# Antibody Fv variants against a Bacillaceae heavy-metal-associated domain-containing protein

Target, a heavy-metal-associated domain-containing protein from Bacillaceae: MTEELTLYIKEAVDRSSIQNLESLLLKLNGVERALVDTQDGEVKITYDTNRISSTDVEETIRQNGFYLS

Starting Fv, with heavy (HC) and light (LC) chains each numbered sequentially: VH: QVQLQQSGPEVVKPGASVKMSCKASGYNFRVYQTHWVRQKPGQGLDWIGYILPIADFTDYDEKFKGKATLTSDTSTSTAYMELSSLRSEDTAVYYCARFPMYPGGPKAYDYWGQGTLVTVSS VL: DIVMTQSPDSLAVSLGERVTMNCKSSQSVYSSHFKRNLLAWYQQKPGQSPKLLIYWASTRASGVPDRFSGSGSGTDFTLTISSVQAEDVAVYYCQQSEKGYTFGGGTKLEIK

None of these antibodies has been made or assayed, and all structures and binding effects are computed predictions.

## 1. HC methionine 101 to arginine

Replacing HC methionine 101 with arginine in CDR-H3 leaves predicted affinity about level, and the starting design remains the incumbent. Met101 lies against target Gln63, and its backbone hydrogen-bonds to target Gln63 and Gly65. Arginine gives up the packing but retains both bonds, while HC Tyr102 gains contact with target Arg62 and LC His33 with target Val13. The backbone may matter more here than the side chain.

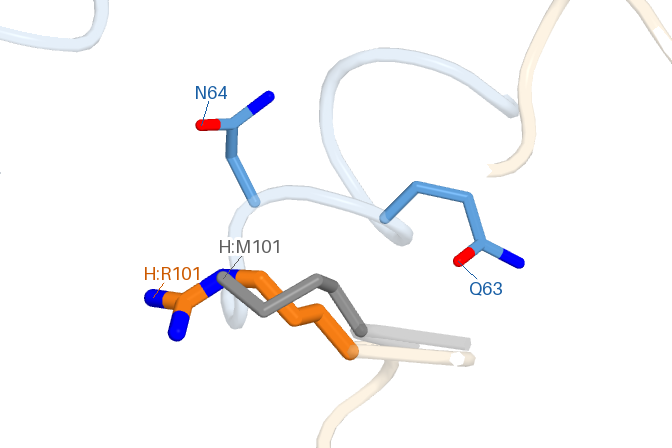
HC methionine 101 to arginine beside target Gln63 and Asn64, with the old side chain gray, the new one orange and target residues blue. Dashes in these pictures mark polar contacts in a single prediction; some don't hold up in repeat predictions, and the text doesn't count them.

## 2. HC tyrosine 32 to asparagine and LC histidine 33 to serine

This mutant changes HC tyrosine 32 to asparagine and LC histidine 33 to serine, and is inferior by the score. In the incumbent, Tyr32 of CDR-H1 rests on target Gln63 and His33 of CDR-L1 on target Phe66. Small polar groups probably cannot cover the same surface as these rings, but the mutant has no reliable binding geometry and neither replacement can be singled out.

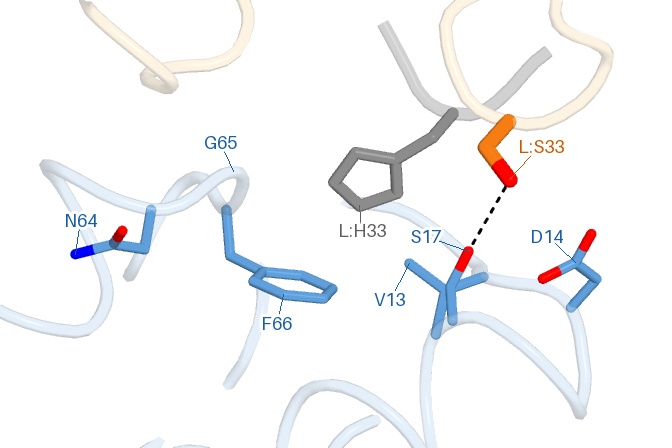
LC histidine 33 to serine, with target Val13, Asp14, Ser17, Asn64, Gly65 and Phe66.

## 3. LC serine 32 to histidine

With LC serine 32 changed to histidine, predicted affinity hardly moves, so the serine stays. Neither side chain makes a persistent contact with the target, which suggests that this CDR-L1 position has room for a ring but little use for one.

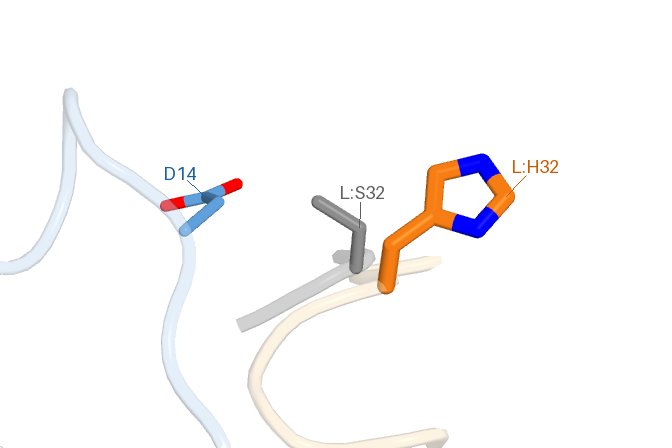
LC serine 32 to histidine, with target Asp14.

## 4. HC glycine 104 to aspartate and LC serine 32 to isoleucine

Changing HC glycine 104 to aspartate and LC serine 32 to isoleucine gives a mutant comparable to the incumbent by the score, and it is not retained. Gly104 in CDR-H3 only grazes target Tyr67, whereas aspartate both lies against that loop residue and hydrogen-bonds to it. LC Ile32, like serine, finds no stable partner. The added contacts bring the pair no evident benefit.

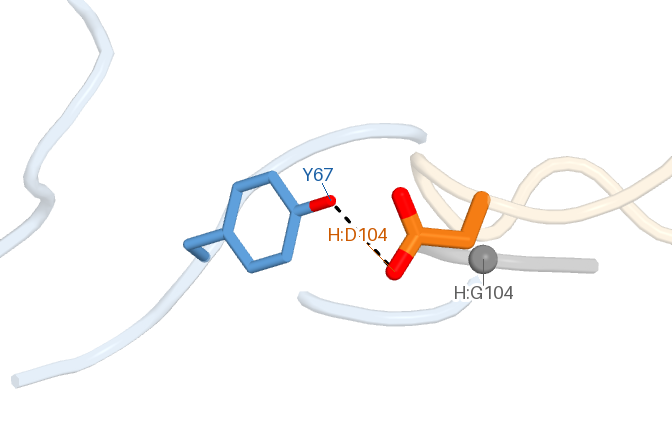
HC glycine 104 to aspartate, with target Tyr67.

## 5. HC glycine 104 to asparagine and LC phenylalanine 34 to leucine

When HC glycine 104 becomes asparagine and LC phenylalanine 34 becomes leucine, predicted affinity falls sharply. The incumbent has Gly104 at the edge of target Tyr67 and Phe34 against target Gly65, but the mutant cannot be placed with confidence. A flat ring suits the exposed backbone of a glycine, and the similarly sized aspartate was tolerated at HC 104 in mutant 4. Loss of Phe34 is therefore the likelier cause, though it is not isolated.

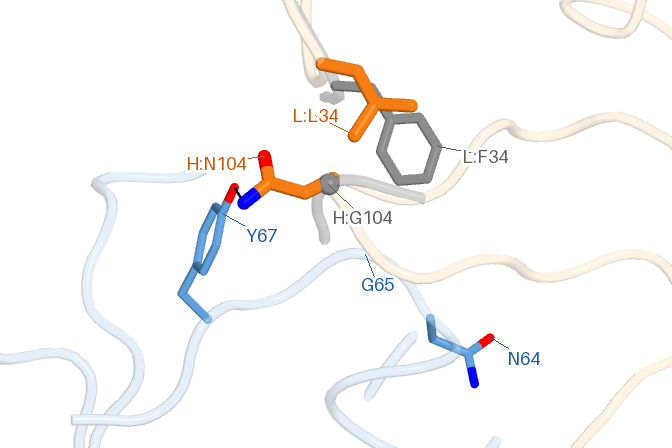
HC glycine 104 to asparagine and LC phenylalanine 34 to leucine, with target Asn64, Gly65 and Tyr67.

## 6. HC tyrosine 102 to glycine

Replacing HC tyrosine 102 with glycine makes little difference to predicted affinity, and the incumbent stands. The CDR-H3 tyrosine packs against target Gln63, while glycine merely brushes target Arg62 and Gln63. New backbone hydrogen bonds, from HC Val31 to target Asn64 and from HC Met101 to the main chain of target Gln63, may compensate for the missing ring.

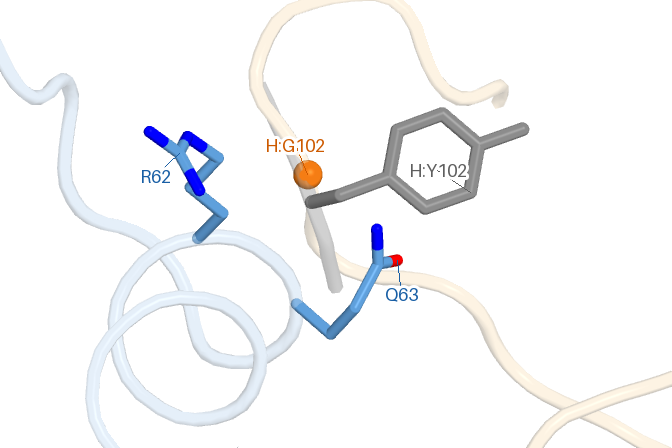
HC tyrosine 102 to glycine, with target Arg62 and Gln63.

## 7. HC proline 100 to tyrosine

Changing HC proline 100 to tyrosine raises predicted affinity, and this mutant becomes the incumbent. Both residues make only marginal contact with target Gln63, so the differences lie nearby. HC Phe99 gains a backbone hydrogen bond to target Gln63 and HC Tyr102 now rests on target Arg62, although HC Val31 loses its contact with that glutamine. Removing proline's backbone constraint may let CDR-H3 settle more closely on the target helix.

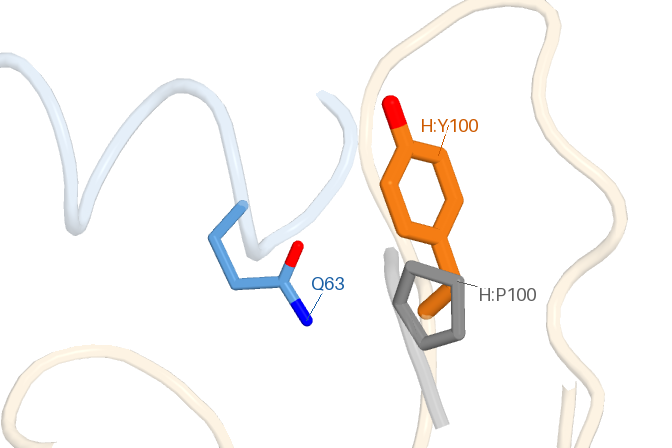
HC proline 100 to tyrosine, with target Gln63.

## 8. HC phenylalanine 57 to leucine and HC phenylalanine 99 to leucine

The mutant combining HC phenylalanine 57 to leucine with HC phenylalanine 99 to leucine is superior by the score, and both replacements are carried forward. In CDR-H2, Phe57 lay against target Lys27, which leucine scarcely reaches. Leu99 preserves the backbone bond to target Gln63. HC Ile54, through its backbone, and HC Asp56 each gain a hydrogen bond to target Asn29. The smaller side chains may allow CDR-H2 to seat better on this target loop, but their contributions cannot be separated.

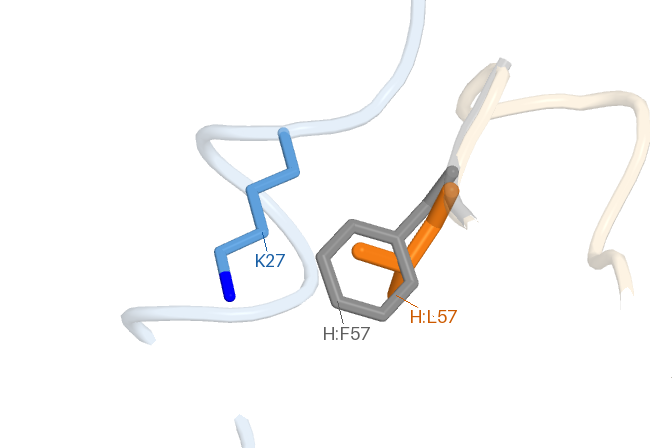
HC phenylalanine 57 to leucine, with target Lys27.

## 9. HC valine 31 to phenylalanine and HC leucine 99 to phenylalanine

With HC valine 31 and HC leucine 99 both changed to phenylalanine, predicted affinity falls. Val31 sits on target Asp56 and Glu59, and Phe31 extends that contact to target Gln63. However, Phe99 lacks leucine's backbone bond to target Gln63, HC Asn28 loses its hydrogen bonds to target Asp56 and Glu59, and HC Arg30 no longer packs against that aspartate. The added bulk may displace CDR-H1 from its polar partners on the helix, with either ring possibly responsible.

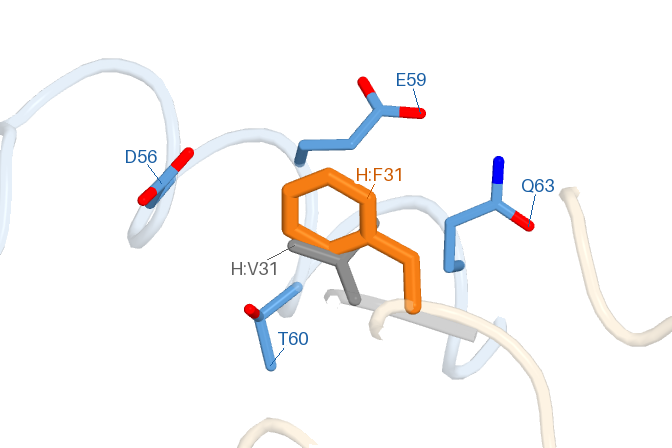
HC valine 31 to phenylalanine, with target Asp56, Glu59, Thr60 and Gln63.

## 10. HC leucine 57 to phenylalanine and HC tyrosine 102 to glycine

Changing HC leucine 57 to phenylalanine and HC tyrosine 102 to glycine makes the design far inferior by the score. Phe57 stays as marginal to target Lys27 as leucine, and Gly102 gives up tyrosine's packing against target Arg62 and Gln63. HC Tyr32 gains a hydrogen bond to target Gln63, but HC Leu99 loses its own, and the two bonds to target Asn29 gained in mutant 8 disappear. Because Gly102 was neutral in the starting design, the penalty may come from Phe57, the combination or the altered background.

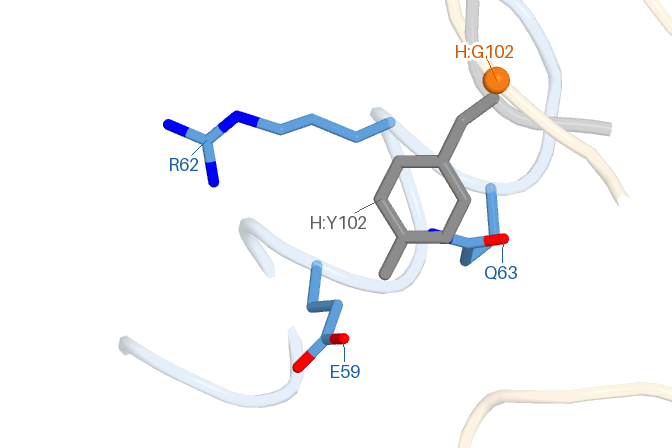
HC tyrosine 102 to glycine, with target Glu59, Arg62 and Gln63.

## 11. HC arginine 30 to tyrosine

Predicted affinity rises when HC arginine 30 is replaced with tyrosine, making this the new incumbent. The CDR-H1 arginine packed against target Asp56 and formed a salt bridge with it, whereas tyrosine only skims target Asn29 and Asp56. Meanwhile HC Tyr102 gains packing and a hydrogen bond with target Glu59. An exposed salt bridge can be worth little once desolvation is paid for, and giving up this one may permit a better fit elsewhere on the helix.

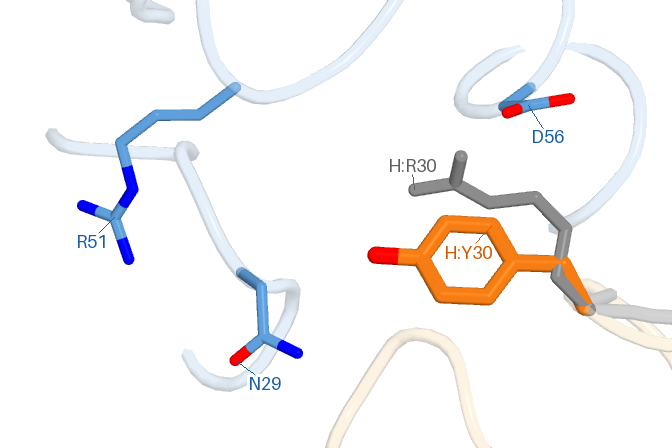
HC arginine 30 to tyrosine, with target Asn29, Arg51 and Asp56.

## 12. HC isoleucine 54 to tryptophan and HC aspartate 56 to glutamine

Replacing HC isoleucine 54 with tryptophan and HC aspartate 56 with glutamine causes a large fall in predicted affinity. In the incumbent, Ile54 nestles among target Leu28, Ile52 and Asp56, and both its backbone and HC Asp56 hydrogen-bond to target Asn29. No dependable arrangement emerges for the mutant. Tryptophan may overfill this partly hydrophobic site, and the longer glutamine may miss its polar partner.

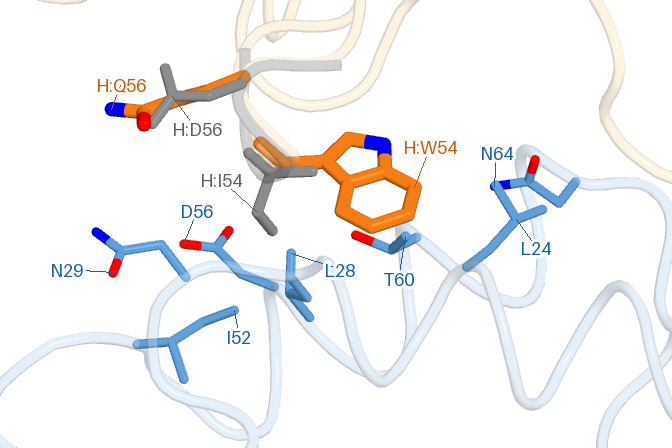
HC isoleucine 54 to tryptophan and HC aspartate 56 to glutamine, with target Leu24, Leu28, Asn29, Ile52, Asp56, Thr60 and Asn64.

## 13. HC leucine 99 to serine and LC serine 32 to lysine

This mutant, with HC leucine 99 to serine and LC serine 32 to lysine, is markedly inferior by the score. Ser99 lacks the backbone bond to target Gln63. LC Ser32 hydrogen-bonds to target Asp14 in the current incumbent, but lysine makes no lasting contact despite its complementary charge. HC Tyr102 also loses its contacts with target Glu59 and its backbone bond to target Gln63. Serine may be too small to support CDR-H3, although a cost from the lysine cannot be excluded.

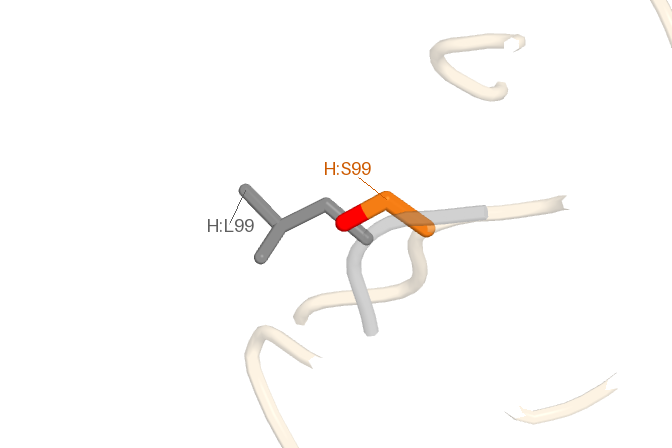
HC leucine 99 to serine, with no target residue near enough to be drawn.

## 14. HC isoleucine 54 to leucine and HC tyrosine 100 to tryptophan

After HC isoleucine 54 is changed to leucine and HC tyrosine 100 to tryptophan, predicted affinity falls steeply. Ile54 packs against target Leu28, Ile52 and Asp56, while Tyr100 has little contact with target Gln63. The mutant's placement is too uncertain to assign contacts. Leucine's different branching could spoil the CDR-H2 fit, or tryptophan could crowd CDR-H3, and the pair does not distinguish these explanations.

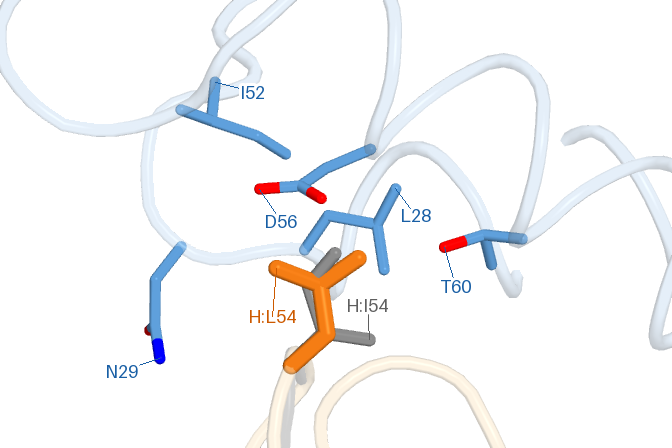
HC isoleucine 54 to leucine, with target Leu28, Asn29, Ile52, Asp56 and Thr60.

## 15. LC serine 32 to arginine

Changing LC serine 32 to arginine leaves predicted affinity essentially unchanged, and the incumbent is kept. A salt bridge with target Asp14 takes the place of serine's hydrogen bond. Along with the tolerance of histidine and isoleucine, this suggests a peripheral position where pairing charges adds little.

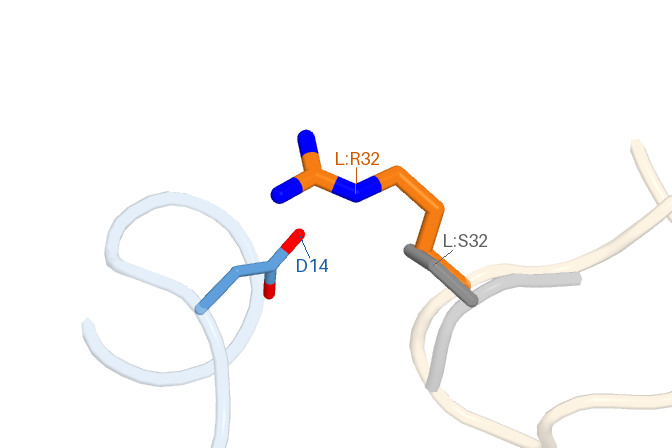
LC serine 32 to arginine, with target Asp14.

## 16. HC isoleucine 54 to tyrosine

On its own, HC isoleucine 54 to tyrosine is far inferior by the score. Tyrosine keeps target Leu28 and a main-chain bond to target Asn29, but trades target Ile52 and Asp56 for Leu24 and Thr60. HC Asp56 loses its bond to target Asn29, and packing is lost between HC Val31 and target Asp56 and between LC His33 and target Ser17. The long ring appears to shift the whole interface. Together with mutants 12 and 14, this points to a site selective for isoleucine's shape.

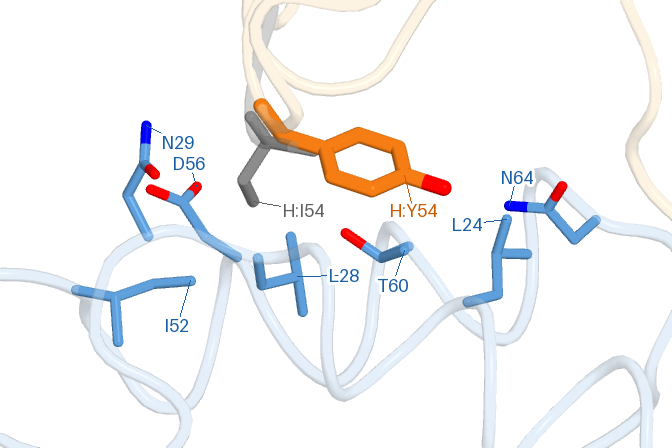
HC isoleucine 54 to tyrosine, with target Leu24, Leu28, Asn29, Ile52, Asp56, Thr60 and Asn64.

## 17. HC leucine 99 to tyrosine

Predicted affinity falls with HC leucine 99 to tyrosine. Both residues hydrogen-bond to target Gln63 through the backbone, so the contacts do not explain the result. Since mutants with phenylalanine or serine here also lost ground, a medium aliphatic side chain may best support the base of CDR-H3.

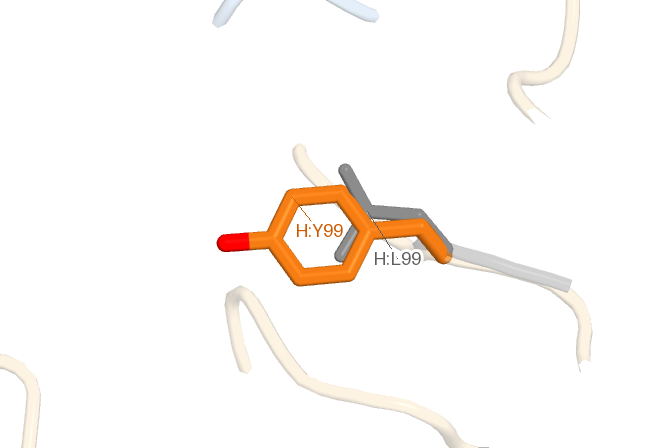
HC leucine 99 to tyrosine, with no target residue within drawing range.

## 18. HC tyrosine 102 to proline

Replacing HC tyrosine 102 with proline yields a near tie by the score, and the incumbent stays. Tyrosine packs against target Glu59, Arg62 and Gln63 and hydrogen-bonds to Glu59 and Gln63, whereas proline only grazes target Arg62, Gln63 and Gly65. HC Leu99 and Met101 also lose backbone bonds to target Gln63, while HC Tyr32 gains a bond to it. Proline's rigidity might offset these losses, but the contacts alone do not account for the tie.

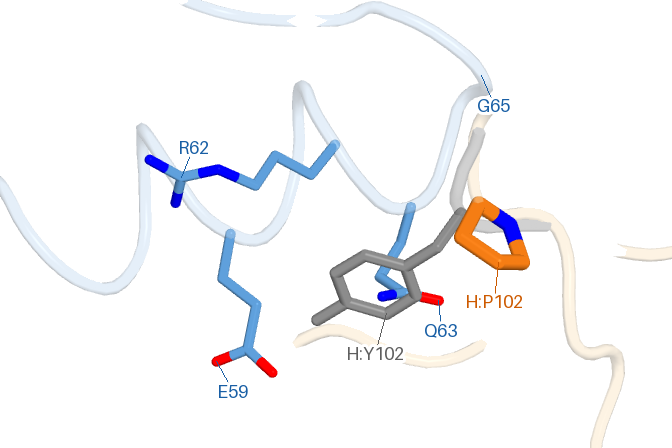
HC tyrosine 102 to proline, with target Glu59, Arg62, Gln63 and Gly65.

## The resulting design and the target's preferences

The best design is mutant 11, which carries four HC replacements: arginine 30 to tyrosine, phenylalanine 57 to leucine, phenylalanine 99 to leucine and proline 100 to tyrosine. Its predicted affinity is far above that of the starting design, and its interface is modelled with confidence.

Sequence of this design: VH: QVQLQQSGPEVVKPGASVKMSCKASGYNFYVYQTHWVRQKPGQGLDWIGYILPIADLTDYDEKFKGKATLTSDTSTSTAYMELSSLRSEDTAVYYCARLYMYPGGPKAYDYWGQGTLVTVSS VL: DIVMTQSPDSLAVSLGERVTMNCKSSQSVYSSHFKRNLLAWYQQKPGQSPKLLIYWASTRASGVPDRFSGSGSGTDFTLTISSVQAEDVAVYYCQQSEKGYTFGGGTKLEIK

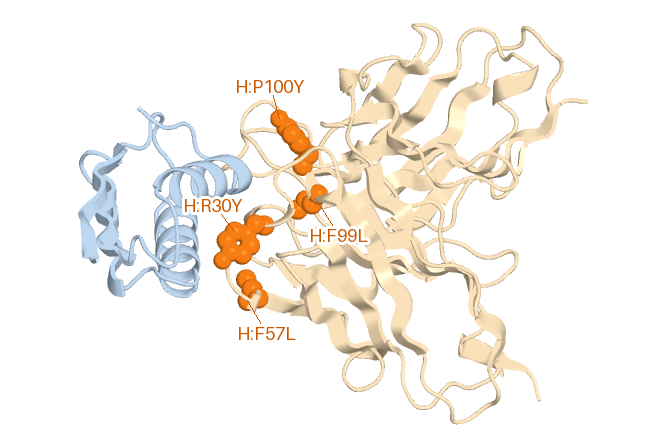
The whole final complex, with the target pale blue, the antibody pale orange and side chains that differ from the start as orange spheres.

The predictions favor compact, isoleucine-shaped packing at HC 54 against target Leu28 and Ile52, with its backbone and the short polar HC Asp56 bonded to target Asn29. Along the target helix, they favor a small hydrophobic residue at HC 31 and hydrogen bonds from HC Asn28 to target Asp56 and Glu59. Target Gln63 is the hub, contacted by the HC Tyr32 ring and the backbones of HC 99, 101 and 102. Around target Gly65 to Tyr67, the favored design keeps HC Pro103 and the rings of LC His33 and Phe34, although these are not tested individually.

The predicted gains come with side chains that hardly touch the target: tyrosine at HC 30 and 100, and leucine at HC 57 and 99. They probably act by positioning the loops. HC 101, HC 102 and LC 32 each accept very different residues as single replacements, and salt bridges to target Asp14 or Asp56 offer no predicted advantage.

The predictions argue against aromatic bulk at HC 54 and 99. On the weaker evidence of paired replacements, they also disfavor a ring at HC 31 or 57, leucine at HC 54, serine at HC 99, and removal of the rings at HC 32, LC 33 and LC 34.